# Fitting a minibinder to a hydrogen peroxide-inducible genes activator

This site on the hydrogen peroxide-inducible genes activator from Rosistilla posed a mixed chemical problem. Exposed leucines and phenylalanines lay among charged side chains and open backbone groups, so a binder had to cover greasy surface without stranding polar atoms away from water. All structures and binding effects here were computed, and none was checked by experiment.

Target sequence: MELDQLRNFLRVAEFGNFTRAADAIGLSQPALSRSIARLEEELGQPVFERQPRLIALTDAGHILHDRARQILALVDDVHREITDDGETGTIRLAGIPTIVPYFLPPLLREFGQACPEATVRVQEDTTEVLLKQLADGETDLAILARPLEAKHLEFEDLFEEELLLVMSPQHPLRDQSEIHLDDLDAMPFVLLGEAHCLTRNIVQFCQQKSMQPVSVERTSQLASVQELVTLGHGISLIPAMARALDASDRRIYRSLAGNQPTRQIVMAWNPYRFQSKLVLRFQECLRSFVQNHPPAAEQRED

Starting binder: EIIRKTVTPEEFDELFKDYDVIAVRPFEKNGEKYMAYIFQSKENPDIIIIVDANKSQSKSFFRIFIKHYIQHMNQY

Structure prediction before any mutation:
Amino acid sequence: MELDQLRNFLRVAEFGNFTRAADAIGLSQPALSRSIARLEEELGQPVFERQPRLIALTDAGHILHDRARQILALVDDVHREITDDGETGTIRLAGIPTIVPYFLPPLLREFGQACPEATVRVQEDTTEVLLKQLADGETDLAILARPLEAKHLEFEDLFEEELLLVMSPQHPLRDQSEIHLDDLDAMPFVLLGEAHCLTRNIVQFCQQKSMQPVSVERTSQLASVQELVTLGHGISLIPAMARALDASDRRIYRSLAGNQPTRQIVMAWNPYRFQSKLVLRFQECLRSFVQNHPPAAEQRED
Amino acid sequence: EIIRKTVTPEEFDELFKDYDVIAVRPFEKNGEKYMAYIFQSKENPDIIIIVDANKSQSKSFFRIFIKHYIQHMNQY
Repeated sequence: MELDQLRNFLRVAEFGNFTRAADAIGLSQPALSRSIARLEEELGQPVFERQPRLIALTDAGHILHDRARQILALVDDVHREITDDGETGTIRLAGIPTIVPYFLPPLLREFGQACPEATVRVQEDTTEVLLKQLADGETDLAILARPLEAKHLEFEDLFEEELLLVMSPQHPLRDQSEIHLDDLDAMPFVLLGEAHCLTRNIVQFCQQKSMQPVSVERTSQLASVQELVTLGHGISLIPAMARALDASDRRIYRSLAGNQPTRQIVMAWNPYRFQSKLVLRFQECLRSFVQNHPPAAEQRED
Repeated sequence: EIIRKTVTPEEFDELFKDYDVIAVRPFEKNGEKYMAYIFQSKENPDIIIIVDANKSQSKSFFRIFIKHYIQHMNQY
């Protein structure tokens, strides 16, 4: 089994097409096909389904896909470790969309002052994708929120973040001195999440039941949640760090009384992969940043 | 396909395993206020389940919903 065979396999899986994968690698299509055939012969099983119009992974192909990515990442670690000077190089940093735009910019500014020759690449994706990238060695460090379930990763608690009630300035609860979670019962909610395509059946059902259509109740961005709240589509709960960038008076933010909803922010990494001196320095910068910039807490005045 | 269900709090909690909430809307029926939780199947987006919470269930269902919504938000 050769490293080039694993690279070729991953390219075919990526492109879903032998001709396009061959072009990207700089091989002829027959040469690429032979490389895959030799790999399948050695494994004693096909790794791609034999279908005329579609390239898909077999069960063996799925196993190989995960392991080939890990093997090739370990090869890259050798090169990174040999050349690690602690001053230059790239940190592959990731986070979820409700953290990255709000938390990372000032942190990256401080790190850039301390390590001006380092490059930080930032990726934004869902927790599930980022956990897999950490496990596969494609990402060095991620900032996530609990709960988290992943074997072979390390998690370090950074801080606890309050989730704030956000409502329109005209909302009935605006003047209530204390708002408890149970007071939000029976109110429309603007949901954070992937937009779902509403079918004609759902729209028709809502109209027949004298409900508003649900076409604007869910969005993938906190900024859109904030705007839909302003437009009167409902209330929501959002991370407190999103308030810090909201300079408008178009929304009211309130801490909930009693048992405040919170989330635990963590950093995550793969302890079985090479940790560059820059990554270790970034972790220390992050710990110091959290200590020096505690999350804003909203307190009721007496 | 749209399915209306009456469920226990435990059954409501279990729906979040295979379904996403896509809307939470109040409505009135015969002068009483209800909350509709509209679920869409993760596996087949054409399957919709609607759970109505009456006044006696309203707070317990809302607490379950908020627990799952916070967990969902942490994926993003």

Each round applied one or two swaps to the working design, the best variant up to that point. Below, residues numbered up to 76 belong to the binder, and higher numbers belong to the target.

## The second helix and second strand

Round 1 made the swap M73I, late in the second helix, and was predicted to weaken binding severely. Met73 had rested against the target's Leu163 and Leu192, whereas the variant could not be placed reliably on the target. Isoleucine is also hydrophobic, but it is shorter and branches near the backbone, so reach and shape probably mattered.

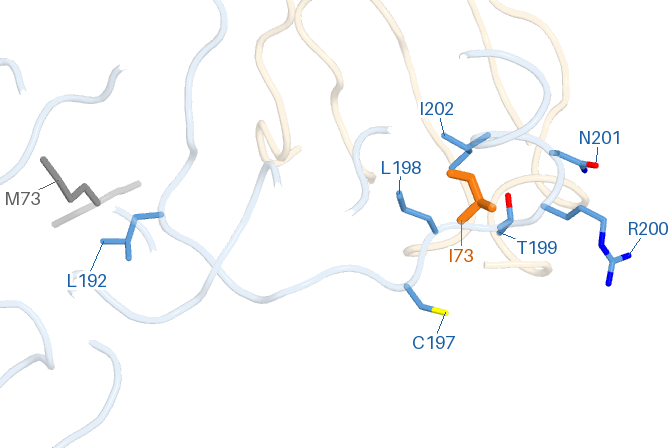
M73I overlaid on the earlier pose near target Leu192 and Ile202, with the old side chain gray, the new one orange and target residues blue. Throughout, dashed lines are the polar contacts of just the one model drawn; the description keeps to bonds found in a majority of the models.

In round 2, V21Q on the second strand gave a far poorer predicted binder. Val21 had hydrogen-bonded through its backbone to the target's Arg218, and no dependable complex emerged with glutamine. Glutamine has the same backbone atoms, so that bond alone did not explain the result. Valine's preference for strands may have helped position it.

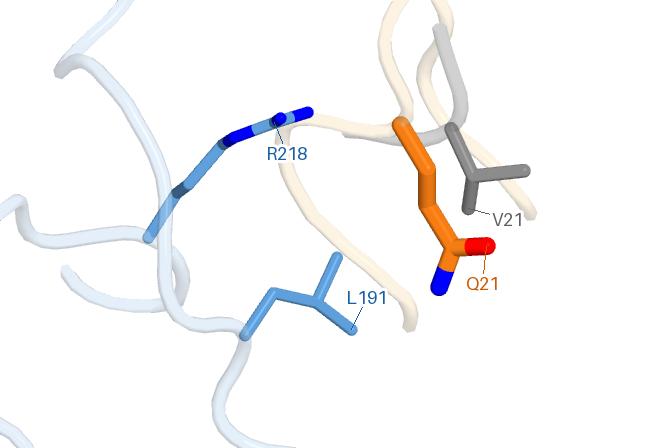
V21Q overlaid on the earlier pose beside target Leu191 and Arg218.

Round 3 tried Q71M in the second helix, which left predicted binding about the same. Both side chains leaned on the target's Pro147, suggesting that a greasier partner offered nothing extra there. Gln71 stayed.

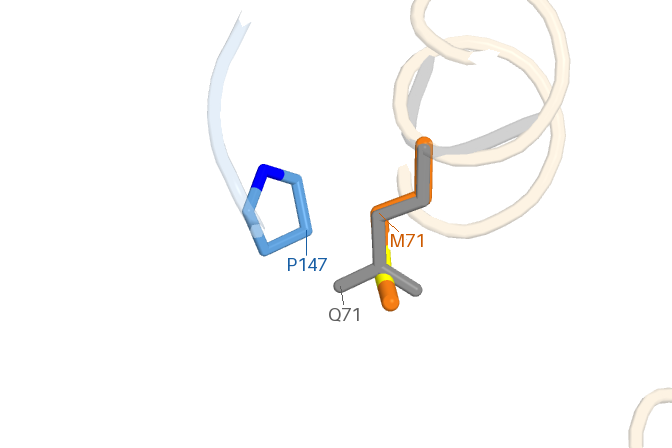
Q71M beside target Pro147.

K59N, earlier in that helix, made little difference to expected affinity in round 4. Lysine had lain against the target's Asp182, while asparagine made a backbone hydrogen bond to Asp185. Elsewhere, Arg4 replaced Ile2 against Phe205, and Ile22 reached Arg218. These exchanges apparently balanced, and the swap was dropped.

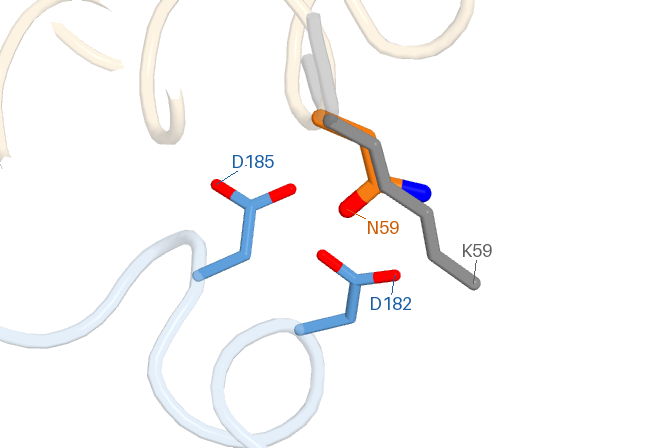
K59N with target Asp182 and Asp185.

## The C-terminal tip

Round 5 introduced Y76I at the binder's end and was predicted to boost binding. Tyrosine had touched the target's Thr126, Gly193 and Glu194. Isoleucine gave up those contacts and one hydrogen bond to Thr98, but kept the backbone-to-backbone bond with that residue and settled against Leu192. A compact aliphatic group plausibly suited this leucine better than a large ring did. Y76I entered the working design.

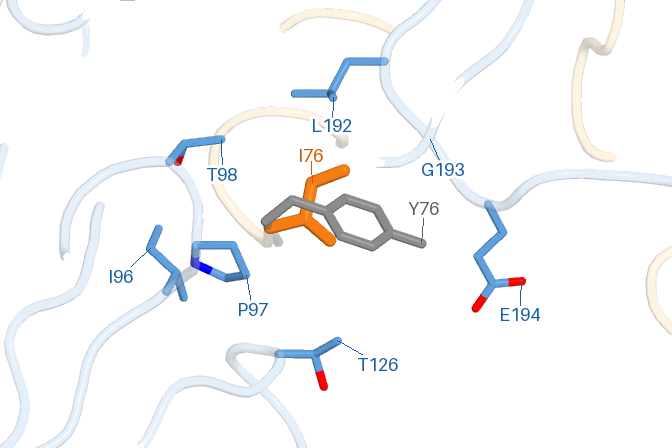
Y76I among target Thr98, Thr126, Leu192, Gly193 and Glu194.

## Around the acidic edge and an outlying loop

In round 6, S58D in the second helix was expected to reduce affinity sharply. Ser58 had hydrogen-bonded to the target's Asp185, and the variant had no convincing bound arrangement. Replacing a hydroxyl with a carboxylate probably set two negative charges against each other, and serine stayed.

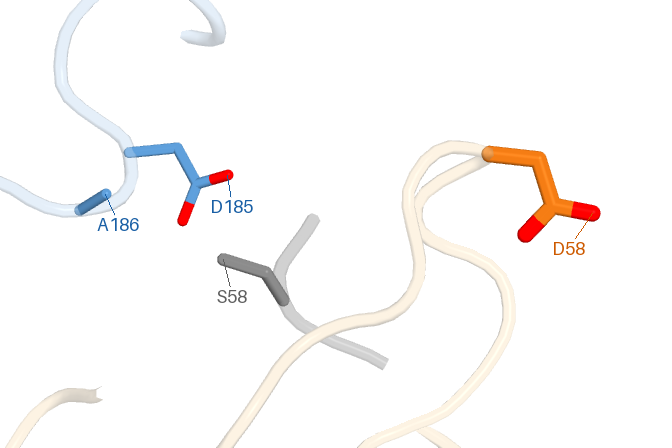
S58D overlaid on the earlier pose near target Asp185 and Ala186.

The loop swap N30D, in round 7, had no appreciable effect on predicted binding and was not kept. Neither residue made a lasting contact with the target, which may be why an added negative charge was tolerated here.

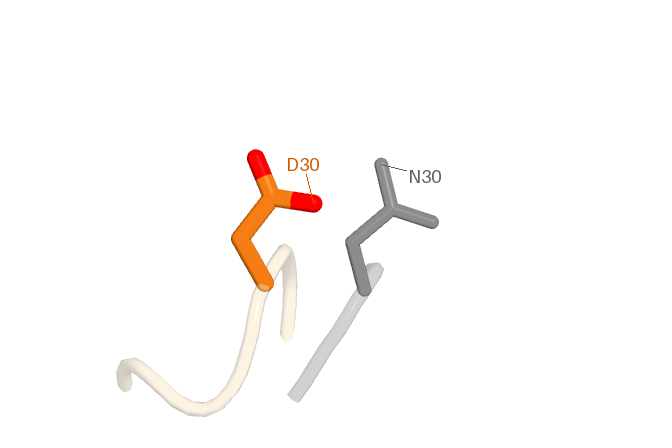
N30D, with no target residue close enough to draw.

Round 8 paired D20V with P26S on the second strand, and expected affinity hardly moved. Position 20 only grazed the target in either form, while serine lost most of proline's contact with the target's Pro188. Ala23 gained contact with Glu217 and Lys59 with Asp185, but packing against His196 and Ala145 was lost. The separate effects of the swaps remained unknown, and neither was carried forward.

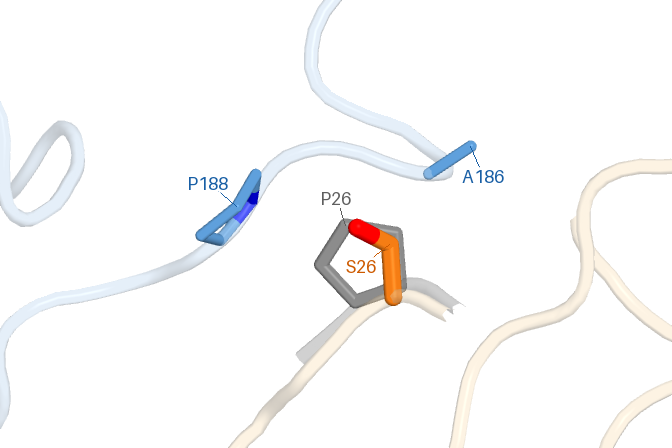
P26S beside target Ala186 and Pro188.

With M35I on the third strand, round 9 produced an equivalent predicted binder. Either side chain sat against the target's Ala186, whose small methyl group seemed indifferent to the shape of its hydrophobic partner. Met35 remained.

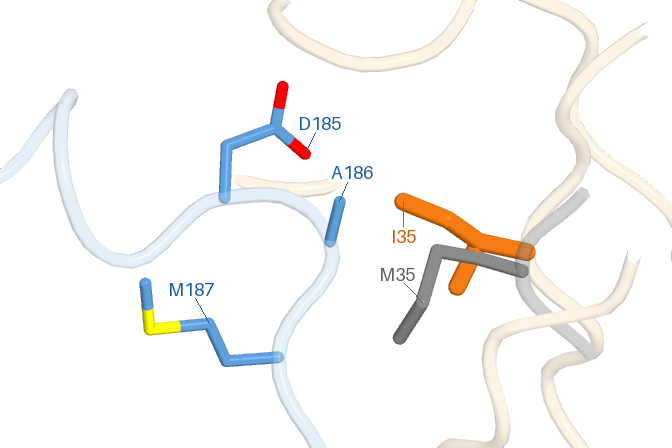
M35I near target Asp185, Ala186 and Met187.

Round 10 tested S58F, which was predicted to strengthen binding. Phenylalanine traded serine's hydrogen bond for packing across the target's Asp185 and Ala186. Nearby, Lys59 gained a backbone hydrogen bond to Asp185, and Phe62 reached Phe189. Taken with round 6, this suggested that the acidic edge rewarded broad, uncharged coverage over a small hydroxyl and rejected another acid. Phe58 joined Ile76 in the working design.

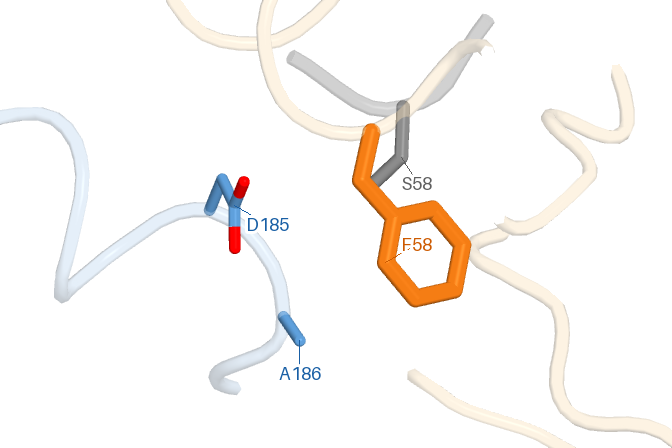
S58F with target Asp185 and Ala186.

## The sheet face and neighboring helix

In round 11, R4D on the first strand was predicted to diminish binding greatly. Arg4 had lain against the target's Phe205, and the variant could not be positioned with confidence. Arginine's long chain and flat, positive head suit an aromatic ring, and the short, negative aspartate probably could not substitute.

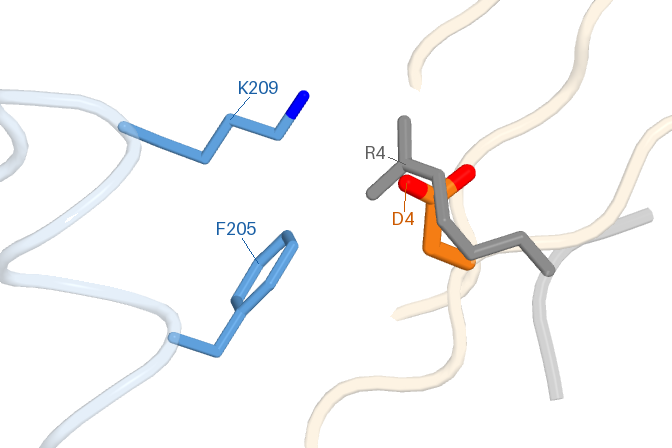
R4D overlaid on the earlier pose near target Phe205 and Lys209.

Predicted binding held steady with round 12's I22H, on the second strand. Isoleucine had contacted the target's His196, whereas histidine met Ile202. One contact apparently stood in for the other, and the swap was set aside.

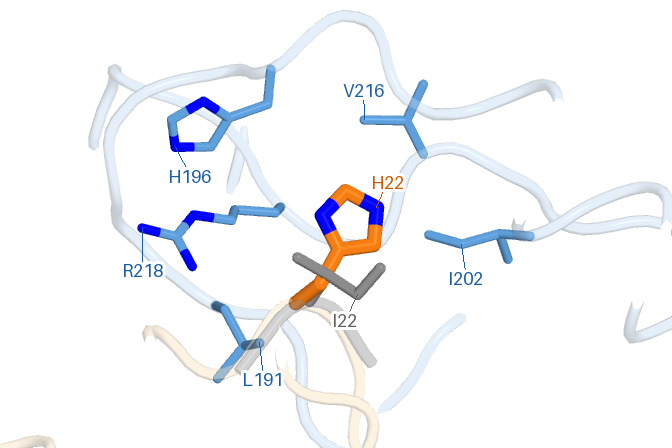
I22H among target Leu191, His196, Ile202 and Arg218.

Round 13 put F65L in the second helix, with essentially no change in expected affinity. Phenylalanine had pressed on the target's Phe189 and Leu191, which the smaller leucine only brushed. Val24 also lost its packing and backbone hydrogen bond with Phe189. Other shifts may have compensated: Val21 met Leu191, Ile22 met Arg218, and Tyr69 moved its hydrogen bond from the backbone of Leu192 to that of Leu237. Phe65 was retained.

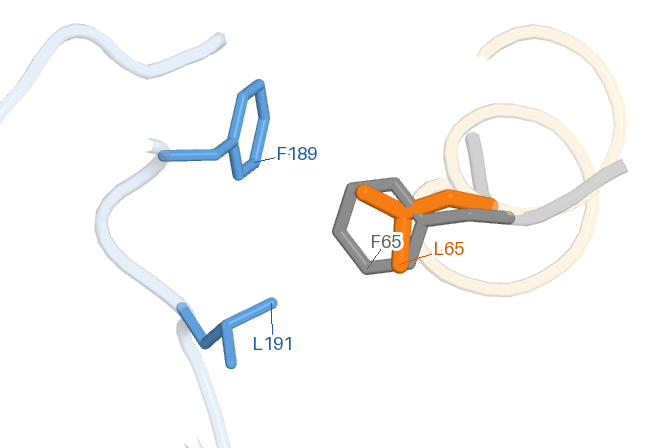
F65L beside target Phe189 and Leu191.

V24M, on the second strand, made a poorer predicted binder in round 14 and was discarded. Methionine still touched the target's Phe189 but lacked valine's backbone-to-backbone hydrogen bond with it. That bond had also vanished in round 13 without a net penalty, so its loss was at most a partial explanation. Valine's branching may additionally have supported the strand's shape.

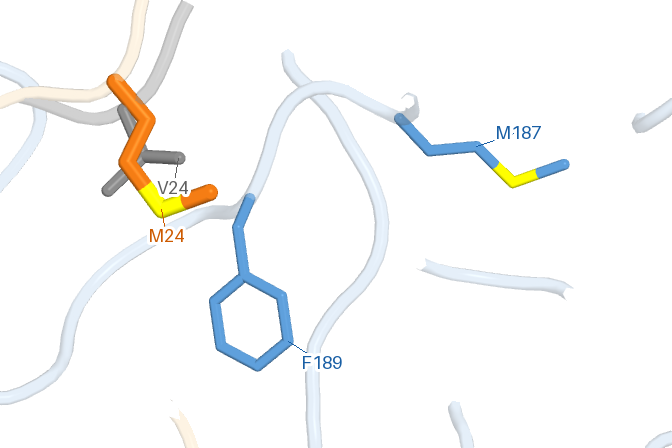
V24M with target Met187 and Phe189.

Round 15 combined Q40R on the third strand with R63K in the second helix, a pair expected to reduce affinity. Arg40 kept glutamine's hydrogen bond to the target's His196 and added packing there. Lys63 preserved the positive charge but lost arginine's salt bridge to Asp182 and found no stable partner. The lost bridge was a plausible cause, though neither swap was tested alone. Both were dropped.

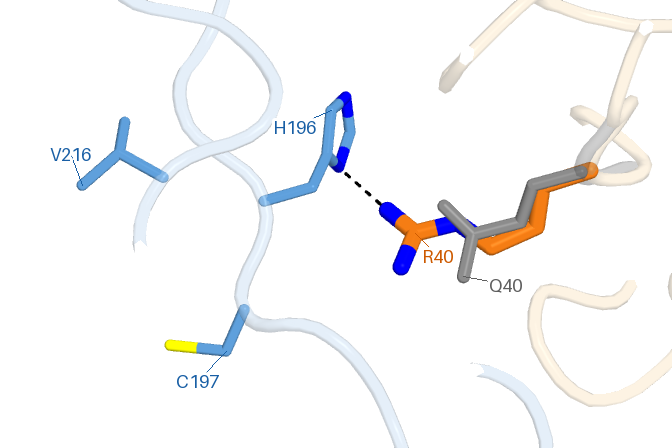
Q40R near target His196, Cys197 and Val216.

In round 16, I22M and I38T, on the second and third strands, were together predicted to boost binding. Position 22 shifted from the target's His196 to Arg218, where flexible methionine could lie along the long side chain. Thr38 lightly brushed Ile202 and Val214, whereas Ile38 had made no persistent contact, and Gln40 lost its hydrogen bond to His196. The gain could not be assigned to either swap, and both were kept.

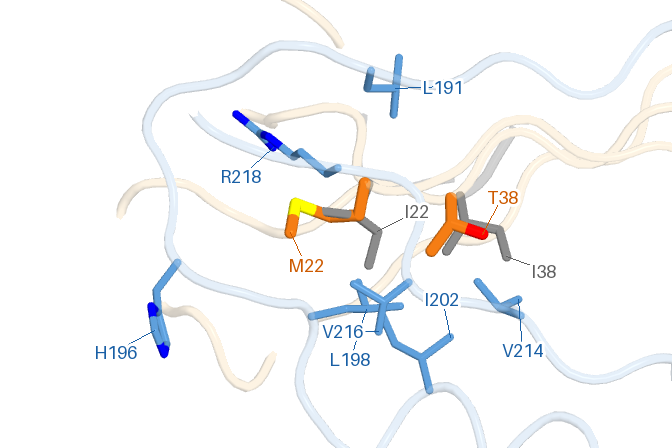
I22M and I38T among target His196, Ile202, Val214 and Arg218.

## The whole interface

The best design overall carried I22M, I38T, S58F and Y76I. It was a far better predicted binder than the start, with a confidently modeled interface.

Final binder: EIIRKTVTPEEFDELFKDYDVMAVRPFEKNGEKYMAYTFQSKENPDIIIIVDANKSQFKSFFRIFIKHYIQHMNQI

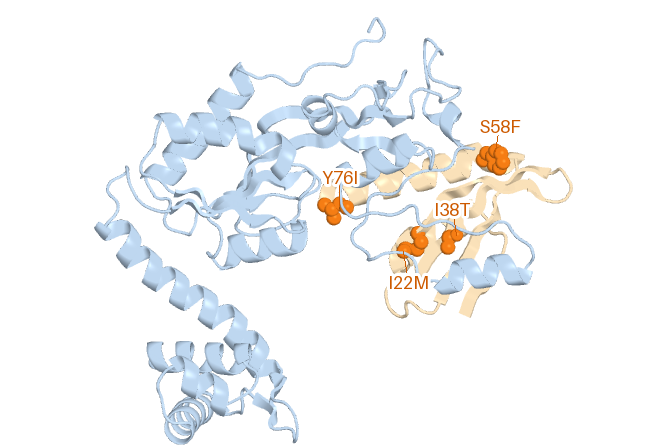
The final complex, with the target pale blue, the binder pale orange and side chains that differ from the start as orange spheres.

The predictions favored a hydrophobic helix face, with Phe62, Ile66, Tyr69, Ile70 and Met73 covering the target's Phe189 and surrounding leucines. Position 73 did much better with long, flexible methionine than with isoleucine, while 65 and 71 tolerated the alternatives tried. At the tip, they favored a compact aliphatic residue at 76 against Leu192, with its backbone bonded to Thr98. Along the acidic edge, they preferred a neutral aromatic at 58 and, less certainly, arginine at 63.

On the sheet, the models favored arginine at 4 against the target's Phe205, valines at 21 and 24 with backbone bonds to Arg218 and Phe189, and Met22 with Thr38 as a pair. They argued against aspartate at 4 or 58, and against trading those strand valines for longer, more flexible side chains.